A nanobody against a Eubacteriales WXG protein

The binder covers a helical surface of its target, a Eubacteriales protein of the WXG100 family (about 100 residues, with a WXG motif). This surface mixes acidic and basic side chains with aromatic and aliphatic patches. Every structure here is computed, and each verdict on binding comes from those models rather than from measurement.

Target sequence: MSESVIRKLDTSKMDAAIKAFSEGVKEYNNIRTTVKLATTNLFLDWSGKGRNAFEKDYEAIYIQLKDIEDILYELYNALVDGLSAYISSDEALNKKMTR

Starting nanobody: QVQLQESGGGLVQPGGSLRLSCAASGSTISSYYMGWYRQVPGKERELVATINDRGFTYFADSARGRFTISRGNAKNTVYLQMNNLKPEDTAVYYCWSFPSDRPLRDTWGQGTQVTVSS

Predicted starting complex, target first:
């Protein structure tokens, strides 16, 4: 079972999947960056009490969006690390050794 | 309290290249979004490029394909490489940054003039 799983893994398909996930994280960052850039121009010339209330709500939302980006990046890293660990574990069991 | 210092502006011929540098001090830039805006007199400031704390880049349409942005965290500096420059790229270029977790704490440099003229 473990050997058939390893033999089904194609390094080119692994590389393509990792690249696609990385590009998805980049696209999420582009959206978040666009939201920030839109408000940078607005806040450049805006003053007043209405701005302060808007700032608090905006900052809270933007931080939540950053948290999602960080989670997506952590999932990407876990994909890379998990596949490597899974393959290494199968090789160790196949050779009756752990390392 | 990051402080930003631009350099590398100047006069260049159309089709030429310039490399702008933005040296940061007061904080390391590893957790900052960094970028460049430009402004032509009488017009509003416009985005050129950004690079986030993870190295992902974003470019305005006018810059895509001609400009690249990179960071040298060891030198605490961000670079804008501008290639195939056109007279329309003439502007004051401002380095700009904010902490990734405090997006309303923007910091701006003093600006550096780029002039593209034959």
């Amino acid at each position: 079972m473990s050997e058939s799983v390893i033999r089904k893994l194609d390094t080119s398909k692994m590389d393509a999947a990792i690249k696609a996930f990385s590009e998805g994280v980049k696209e999420y960052n582009n959206i978040r960056t666009t939201v920030k850039l839109a408000t940078t121009n607005l806040f450049l010339d805006w003053s007043g009490k209405g701005r302060n209330a808007f700032e608090k709500d905006y900052e809270a939302i933007y931080i939540q969006l950053k948290d999602i980006e960080d989670i997506l990046y952590e999932l990407y890293n876990a994909l890379v690390d998990g596949l490597s660990a899974y393959i290494s574990s199968d090789e160790a069991l196949n050779k009756k050794m752990t390392r | 309290q990051v402080q930003l210092q631009e350099s590398g502006g100047g006069l260049v011929q159309p089709g030429g290249s310039l490399r702008l540098s933005c040296a940061a001090s007061g904080s390391t830039i590893s957790s900052y979004y960094m970028g460049w805006y430009r402004q032509v007199p009488g017009k509003e400031r416009e985005l050129v490029a950004t690079i986030n704390d993870r190295g992902f880049t974003y470019f305005a349409d006018s810059a895509r394909g001609r400009f690249t942005i990179s960071r040298g965290n060891a030198k605490n500096t961000v670079y804008l490489q501008m290639n195939n420059l056109k007279p329309e790229d003439t502007a004051v270029y401002y380095c700009w940054s904010f902490p990734s977790d405090r997006p309303l704490r923007d910091t701006w440099g003093q600006g550096t003039q780029v002039t593209v003229s034959s």

Numbering runs sequentially along each chain, not by an antibody scheme. Each variant carries edits to the incumbent, the best binder so far, and is compared with it.

1. Change: Y33F, D53N and F98P. Predicted effect on the binder's hold on the target: looser. No reliable pose emerges. Phenylalanine lacks the hydroxyl of CDR1 Tyr33, which hydrogen-bonds to target Arg32 and Glu69. Asparagine removes the charge pairing CDR2 Asp53 with target Lys66, and proline replaces a CDR3 ring resting on target Lys36 and Tyr62. Any of these could matter.

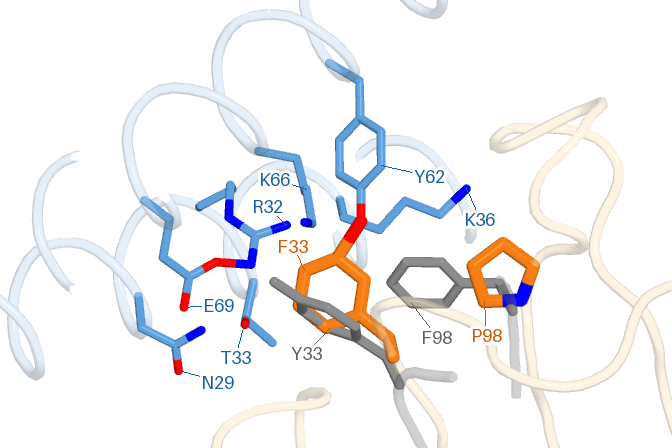
Y33F and F98P near target Arg32, Lys36, Tyr62 and Glu69, with old side chains gray, new ones orange and target residues blue. Dashes in these pictures mark polar contacts in a single prediction; the discussion ignores those that don't recur across predictions.

2. The Y33R, L104G variant looks like a step backward in the prediction. Its placement is uncertain. Arginine brings positive charge toward target Arg32, while glycine strips away the CDR3 leucine that nestles against target Phe43, Glu55 and Tyr58. Repulsion and lost packing are both plausible causes.

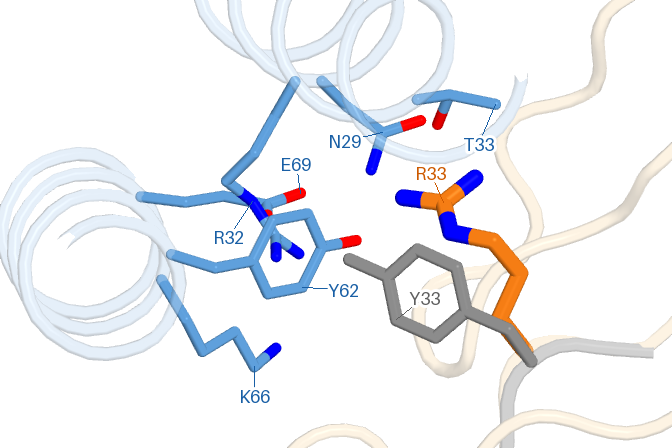
Y33R near target Arg32 and Glu69, with the variant laid onto the incumbent's pose.

3. Incorporating P99E, P103I and L104E is predicted to reduce affinity. The model cannot settle on a pose. In CDR3, Pro99 has no consistent partner, but Pro103 lies against target Tyr58, Glu59 and Tyr62, and its backbone hydrogen-bonds to target Lys36. Losing two prolines may loosen the loop, and Glu104 would face the like-charged target Glu55.

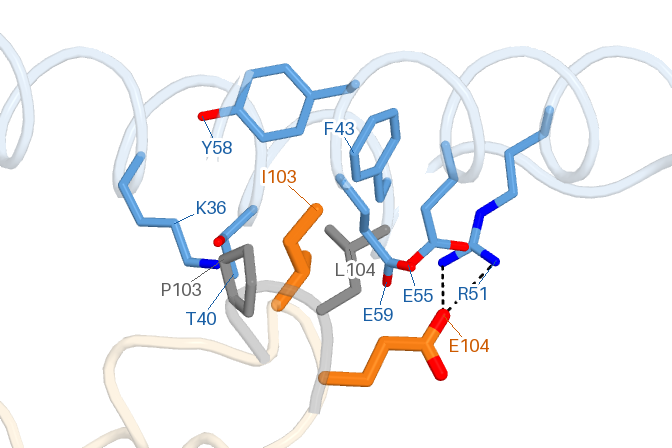
P103I and L104E near target Lys36, Phe43, Glu55 and Tyr58.

4. Change: D53R, Y58G and L104H. Predicted hold: looser. Docking is again uncertain. Arginine reverses the charge facing target Lys66, glycine removes the CDR2 ring covering target Asn30 and Thr33, and histidine makes the contact with target Phe43 more polar. These effects cannot be separated.

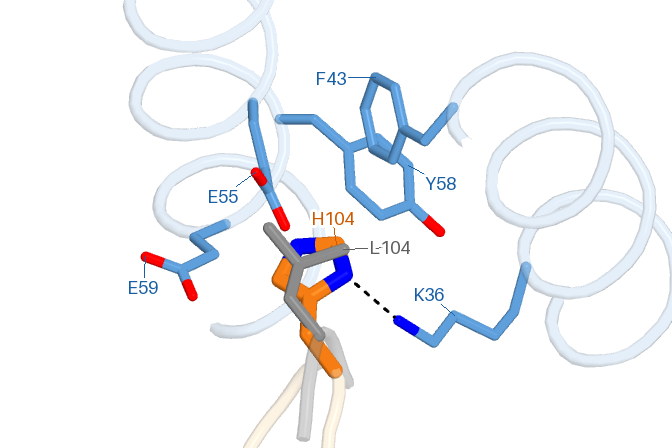
L104H near target Phe43, Glu55 and Tyr58.

5. The Y33E, S100D, L104F variant looks like a setback for modelled binding. Glutamate could pair with target Arg32, and aspartate with target Lys66, which CDR3 Ser100 only grazes. Phenylalanine adds bulk where Leu104 fits. With no dependable pose, we cannot tell whether either pair forms or the ring is accommodated.

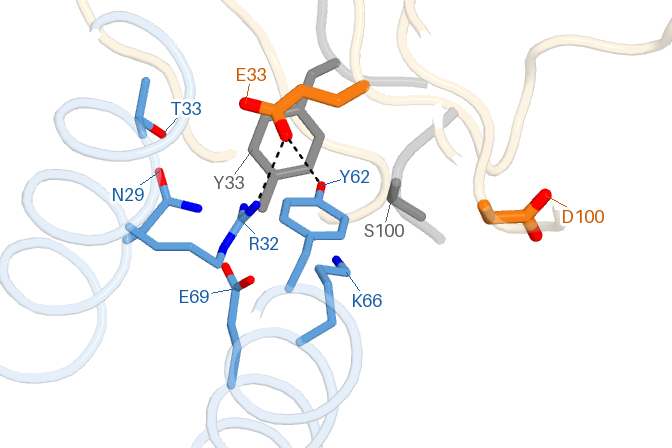
Y33E and S100D near target Arg32, Tyr62 and Lys66.

6. Incorporating R54Q, F56K and P103R is expected to weaken binding. The binder finds no convincing position. In CDR2, glutamine gives up the salt bridge from Arg54 to target Asp70, and lysine replaces a ring lying on target Val25 and Asn29. Arginine also removes the shape that Pro103 imposes on CDR3.

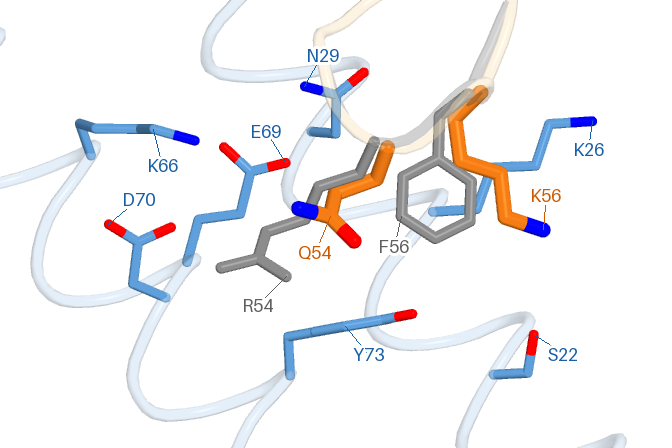
R54Q and F56K near target Asn29, Asp70 and Tyr73, with the variant laid onto the incumbent's pose.

7. Change: R54W, F56L and D101N. Predicted hold: tighter. Arg54 pairs with target Asp70 but sits close to the positive target Lys66. Trp54 avoids that repulsion, hydrogen-bonds to Asp70 and spreads across target Glu69, Asp70 and Tyr73. Leu56 keeps the contacts with target Val25 and Asn29 and adds Tyr73. CDR3 position 101 only brushes the target before and after. Better CDR2 packing probably outweighs Asp53's new proximity to target Glu69 and Asp70, though no edit is isolated. This variant becomes the incumbent.

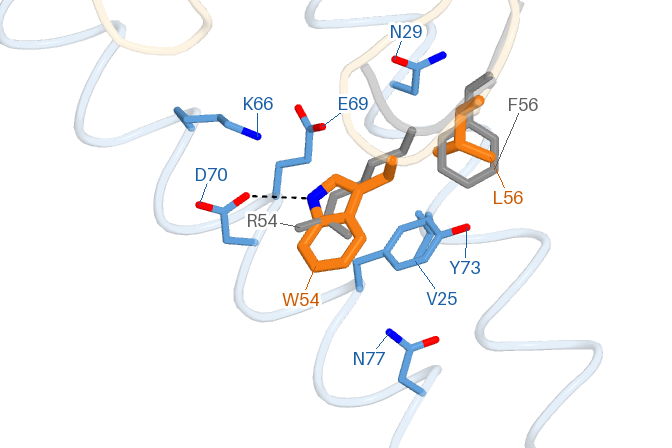
R54W and F56L near target Val25, Asn29, Asp70 and Tyr73.

8. The D53T, S100M, D106N variant looks like a large step backward in the prediction. No trustworthy pose remains. The edits remove the charges linking Asp53 to target Lys66 and CDR3 Asp106 to target Lys36, which may be anchors. Methionine also enlarges Ser100, which now rests against Lys66.

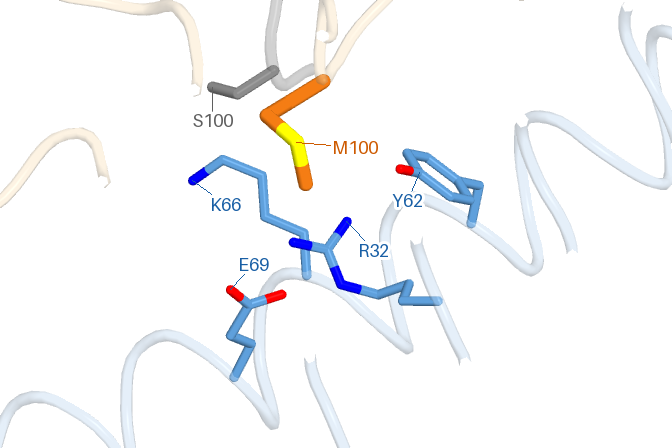
S100M near target Tyr62 and Lys66.

9. Incorporating D53N and N101G is predicted to reduce affinity sharply. The pose becomes unreliable. Asn101 only skims target Ile63, so suspicion falls on the lost salt bridge from Asp53 to target Lys66, apparently valuable despite the acids nearby. Glycine could also be making CDR3 too flexible.

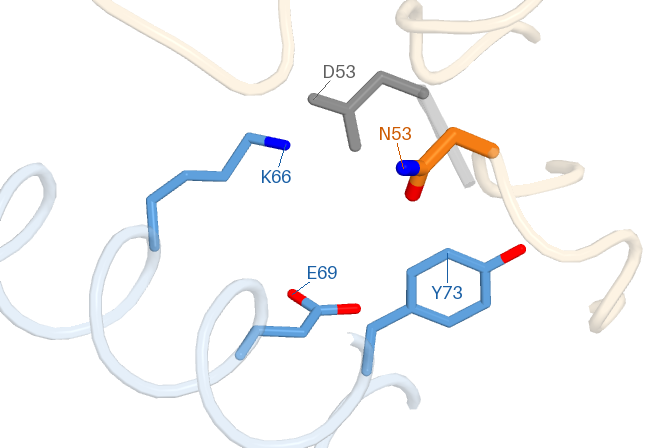
D53N near target Lys66 and Glu69.

10. Change: W54Y and S100G. Predicted hold: neither tighter nor looser. Tyr54 reproduces tryptophan's packing against target Glu69, Asp70 and Tyr73, and its hydrogen bond to Asp70. Either ring with a hydrogen-bond donor seems to serve. Gly100 keeps only a faint contact with target Lys66. The incumbent stays.

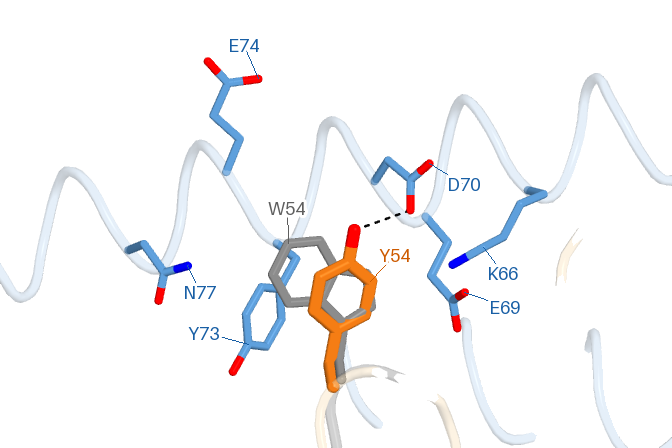
W54Y near target Glu69, Asp70 and Tyr73.

11. The W54R, P103L variant looks like a major setback in the model. Its position is unresolved. Arginine trades the ring on target Tyr73 for a charge near target Lys66. The starting design docks with Arg54, however, so suspicion also falls on leucine, which is hydrophobic like proline but cannot restrain the backbone.

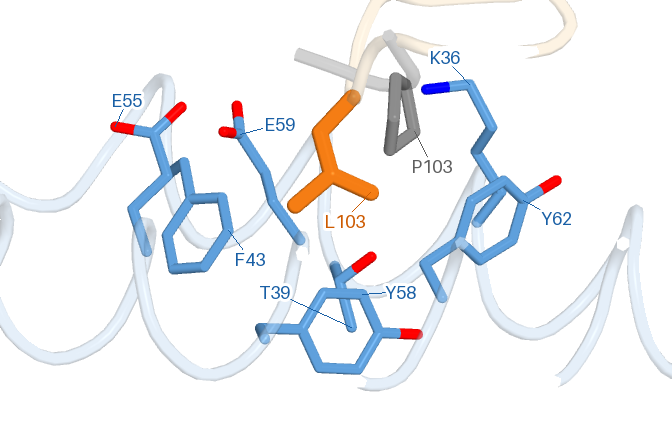
P103L near target Lys36, Glu59 and Tyr62.

12. Incorporating W54R, L56Y and D106A is expected to cost a great deal of affinity. No clear docking emerges. Besides losing the tryptophan, the binder puts a larger side chain where Leu56 meets target Val25, Asn29 and Tyr73. Alanine also removes the salt bridge to target Lys36, a loss shared with variant 8.

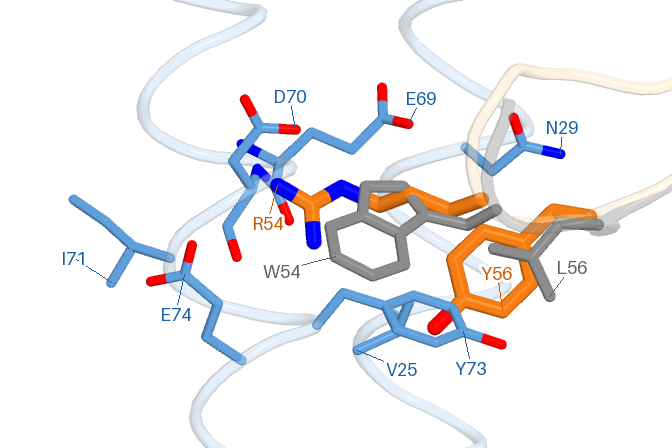
W54R and L56Y near target Val25, Asp70 and Tyr73, with the variant laid onto the incumbent's pose.

13. Change: S100D and P103E. Predicted hold: much looser. The model offers no dependable pose. Aspartate might suit target Lys66, but glutamate replaces the rigid proline with a flexible acid beside target Glu59, which may upset both loop shape and charge balance.

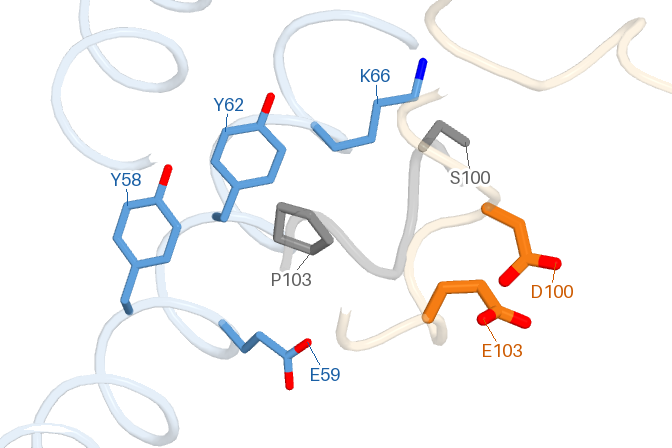
P103E and S100D near target Glu59, Tyr62 and Lys66, with the variant laid onto the incumbent's pose.

14. The W54R, P103G, L104G variant looks like a large step backward for predicted binding. Placement is again doubtful. Adjacent glycines remove the side chains covering target Phe43, Tyr58 and Tyr62 and probably leave CDR3 floppy, while CDR2 loses its ring against target Tyr73.

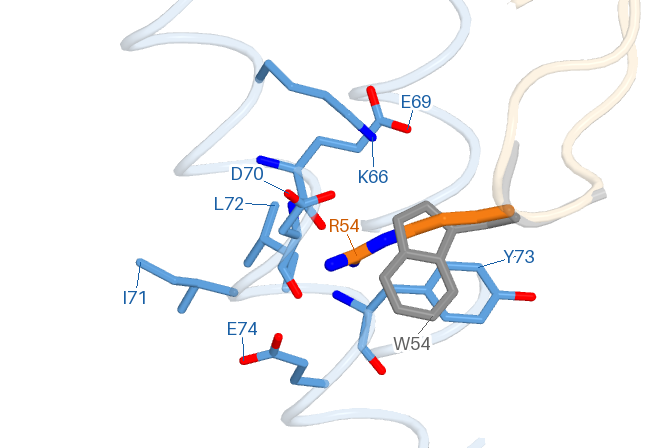
W54R near target Lys66, Asp70 and Tyr73, with the variant laid onto the incumbent's pose.

15. Incorporating Y33D and S100H is predicted to boost affinity greatly. Asp33 replaces tyrosine's hydrogen bonds to target Arg32 and Glu69 with a salt bridge to Arg32, and His100 maintains the contact with target Lys66. Elsewhere, Arg105 pairs with target Glu55 and Pro103 reaches target Ile63. Asn52 loses its hydrogen bond to target Asn29, and Trp54 its packing on target Asp70. The new charge pairs plausibly explain the gain, but credit belongs to both edits together. This variant is the new incumbent.

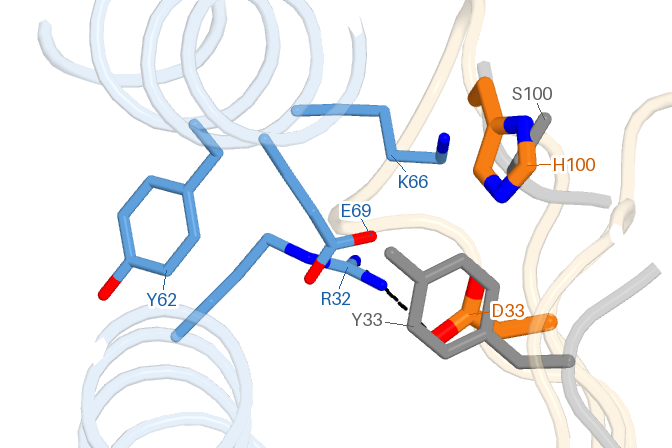
Y33D and S100H near target Arg32 and Lys66.

16. Change: F98Q and R105Y. Predicted hold: looser. Gln98 keeps the contact with target Lys36 and adds a hydrogen bond to target Tyr62. However, CDR3 Tyr105 has no lasting partner, whereas Arg105 pairs with target Glu55 despite lying near target Arg51. Asp106 also loses a hydrogen bond to target Thr40. The losses appear to outweigh the gain.

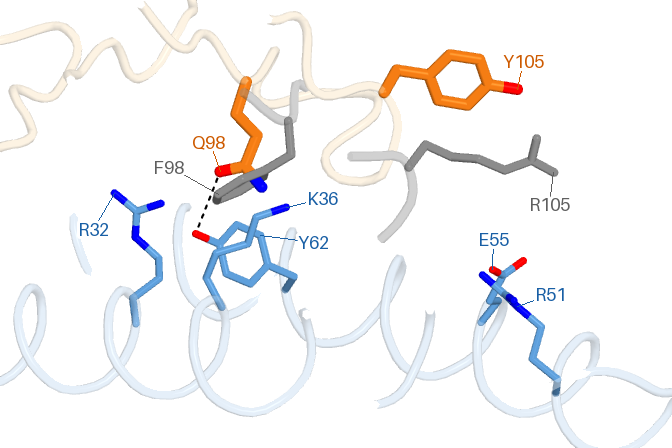
F98Q and R105Y near target Lys36, Glu55 and Tyr62.

17. The T57D, P103N variant looks like a severe setback in the prediction. CDR2 Thr57 has only a glancing contact with target Asn29 to lose. Asn103, however, keeps neither proline's backbone bond to target Lys36 nor its packing on target Glu59, Tyr62 and Ile63. Its neighbours let go too, Arg102 of target Glu59 and Leu104 of target Glu55, suggesting that proline holds this loop in place.

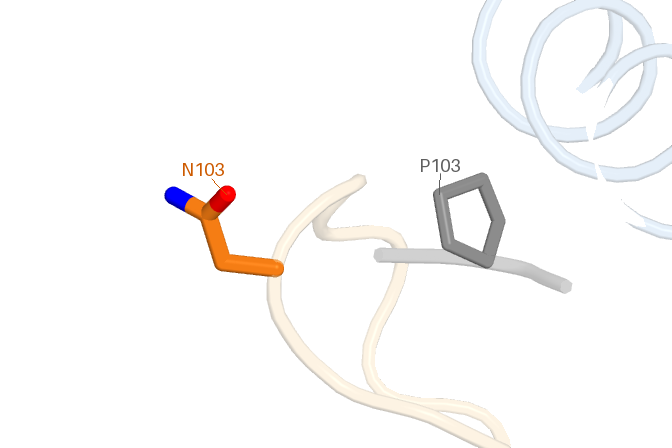
P103N with the old binder laid onto the new pose, and no target residue close enough to draw.

18. Incorporating D33E, W54V and T57N is predicted to reduce affinity. Glu33 preserves the salt bridge to target Arg32, and Asn57 gains hydrogen bonds to target Lys26. But the small Val54 retains only target Tyr73, losing the packing on Glu69 and the hydrogen bond to Asp70. Arg102 and Arg105 also lose their salt bridges to target Glu59 and Glu55, perhaps because the binder shifts.

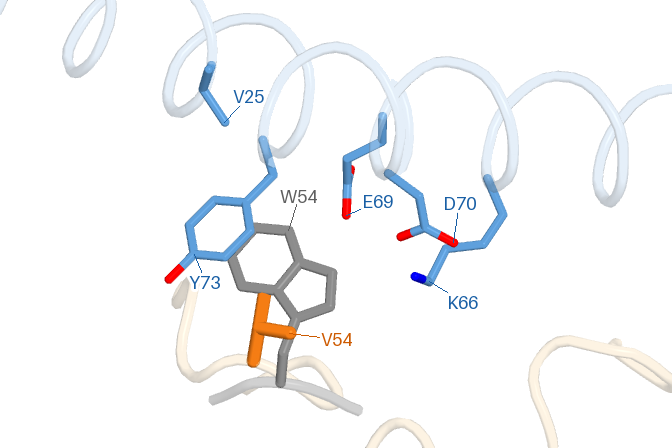
W54V near target Glu69, Asp70 and Tyr73.

19. Change: S31N and Y58V. Predicted hold: tighter. CDR1 position 31 has no regular target contact either way. Val58 covers target Asn30 and Thr33 as tyrosine does, and binder Thr50 now reaches Thr33. A smaller side chain may allow closer seating, but the contacts do not clearly explain the gain: Trp54 loses its packing on target Glu69, and binder Glu44 and Asp53 approach like charges. This variant becomes the incumbent.

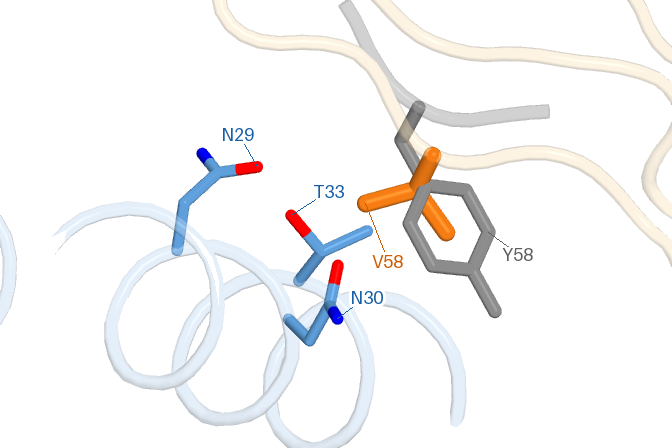
Y58V near target Asn29, Asn30 and Thr33.

Variant 19 is the best design overall, carrying S31N, Y33D, R54W, F56L, Y58V, S100H and D101N. Its interface is modelled with confidence, and its predicted binding is far better than the starting design's.

Final nanobody: QVQLQESGGGLVQPGGSLRLSCAASGSTISNYDMGWYRQVPGKERELVATINDWGLTVFADSARGRFTISRGNAKNTVYLQMNNLKPEDTAVYYCWSFPHNRPLRDTWGQGTQVTVSS

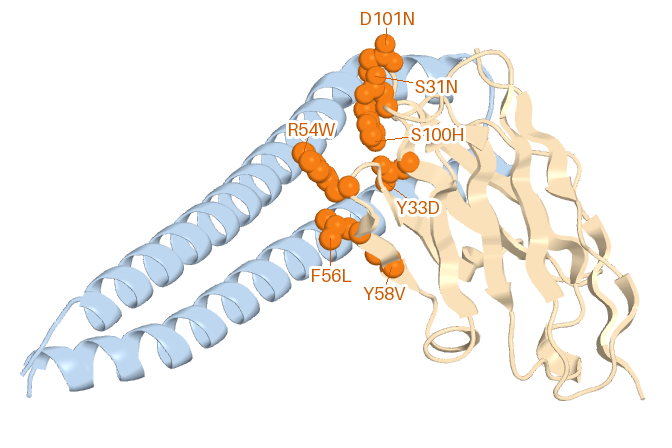
The final complex, with the target pale blue, the binder pale orange and side chains that differ from the start as orange spheres.

What does this target want? The predictions favor complementary charges: aspartates at binder positions 33, 53 and 106 facing target Arg32, Lys66 and Lys36, and arginines at 102 and 105 facing the target's Glu55 and Glu59 patch. In CDR2, they favor tryptophan or tyrosine at 54 to cover target Tyr73 and hydrogen-bond to Asp70, with leucine at 56 and valine at 58 for packing. In CDR3, they favor histidine at 100 against target Lys66, and the Pro103 and Leu104 pair against the helix bearing target Glu59 and Tyr62. Binder Tyr37, Leu47 and Trp96, never edited, cover target Leu37.

The models argue against replacing Pro103 or Leu104, removing the charge at 53, 105 or 106, and shrinking position 54. Because every variant combines edits, these are patterns rather than isolated effects, best supported where losses recur, as at 53, 103 and 104.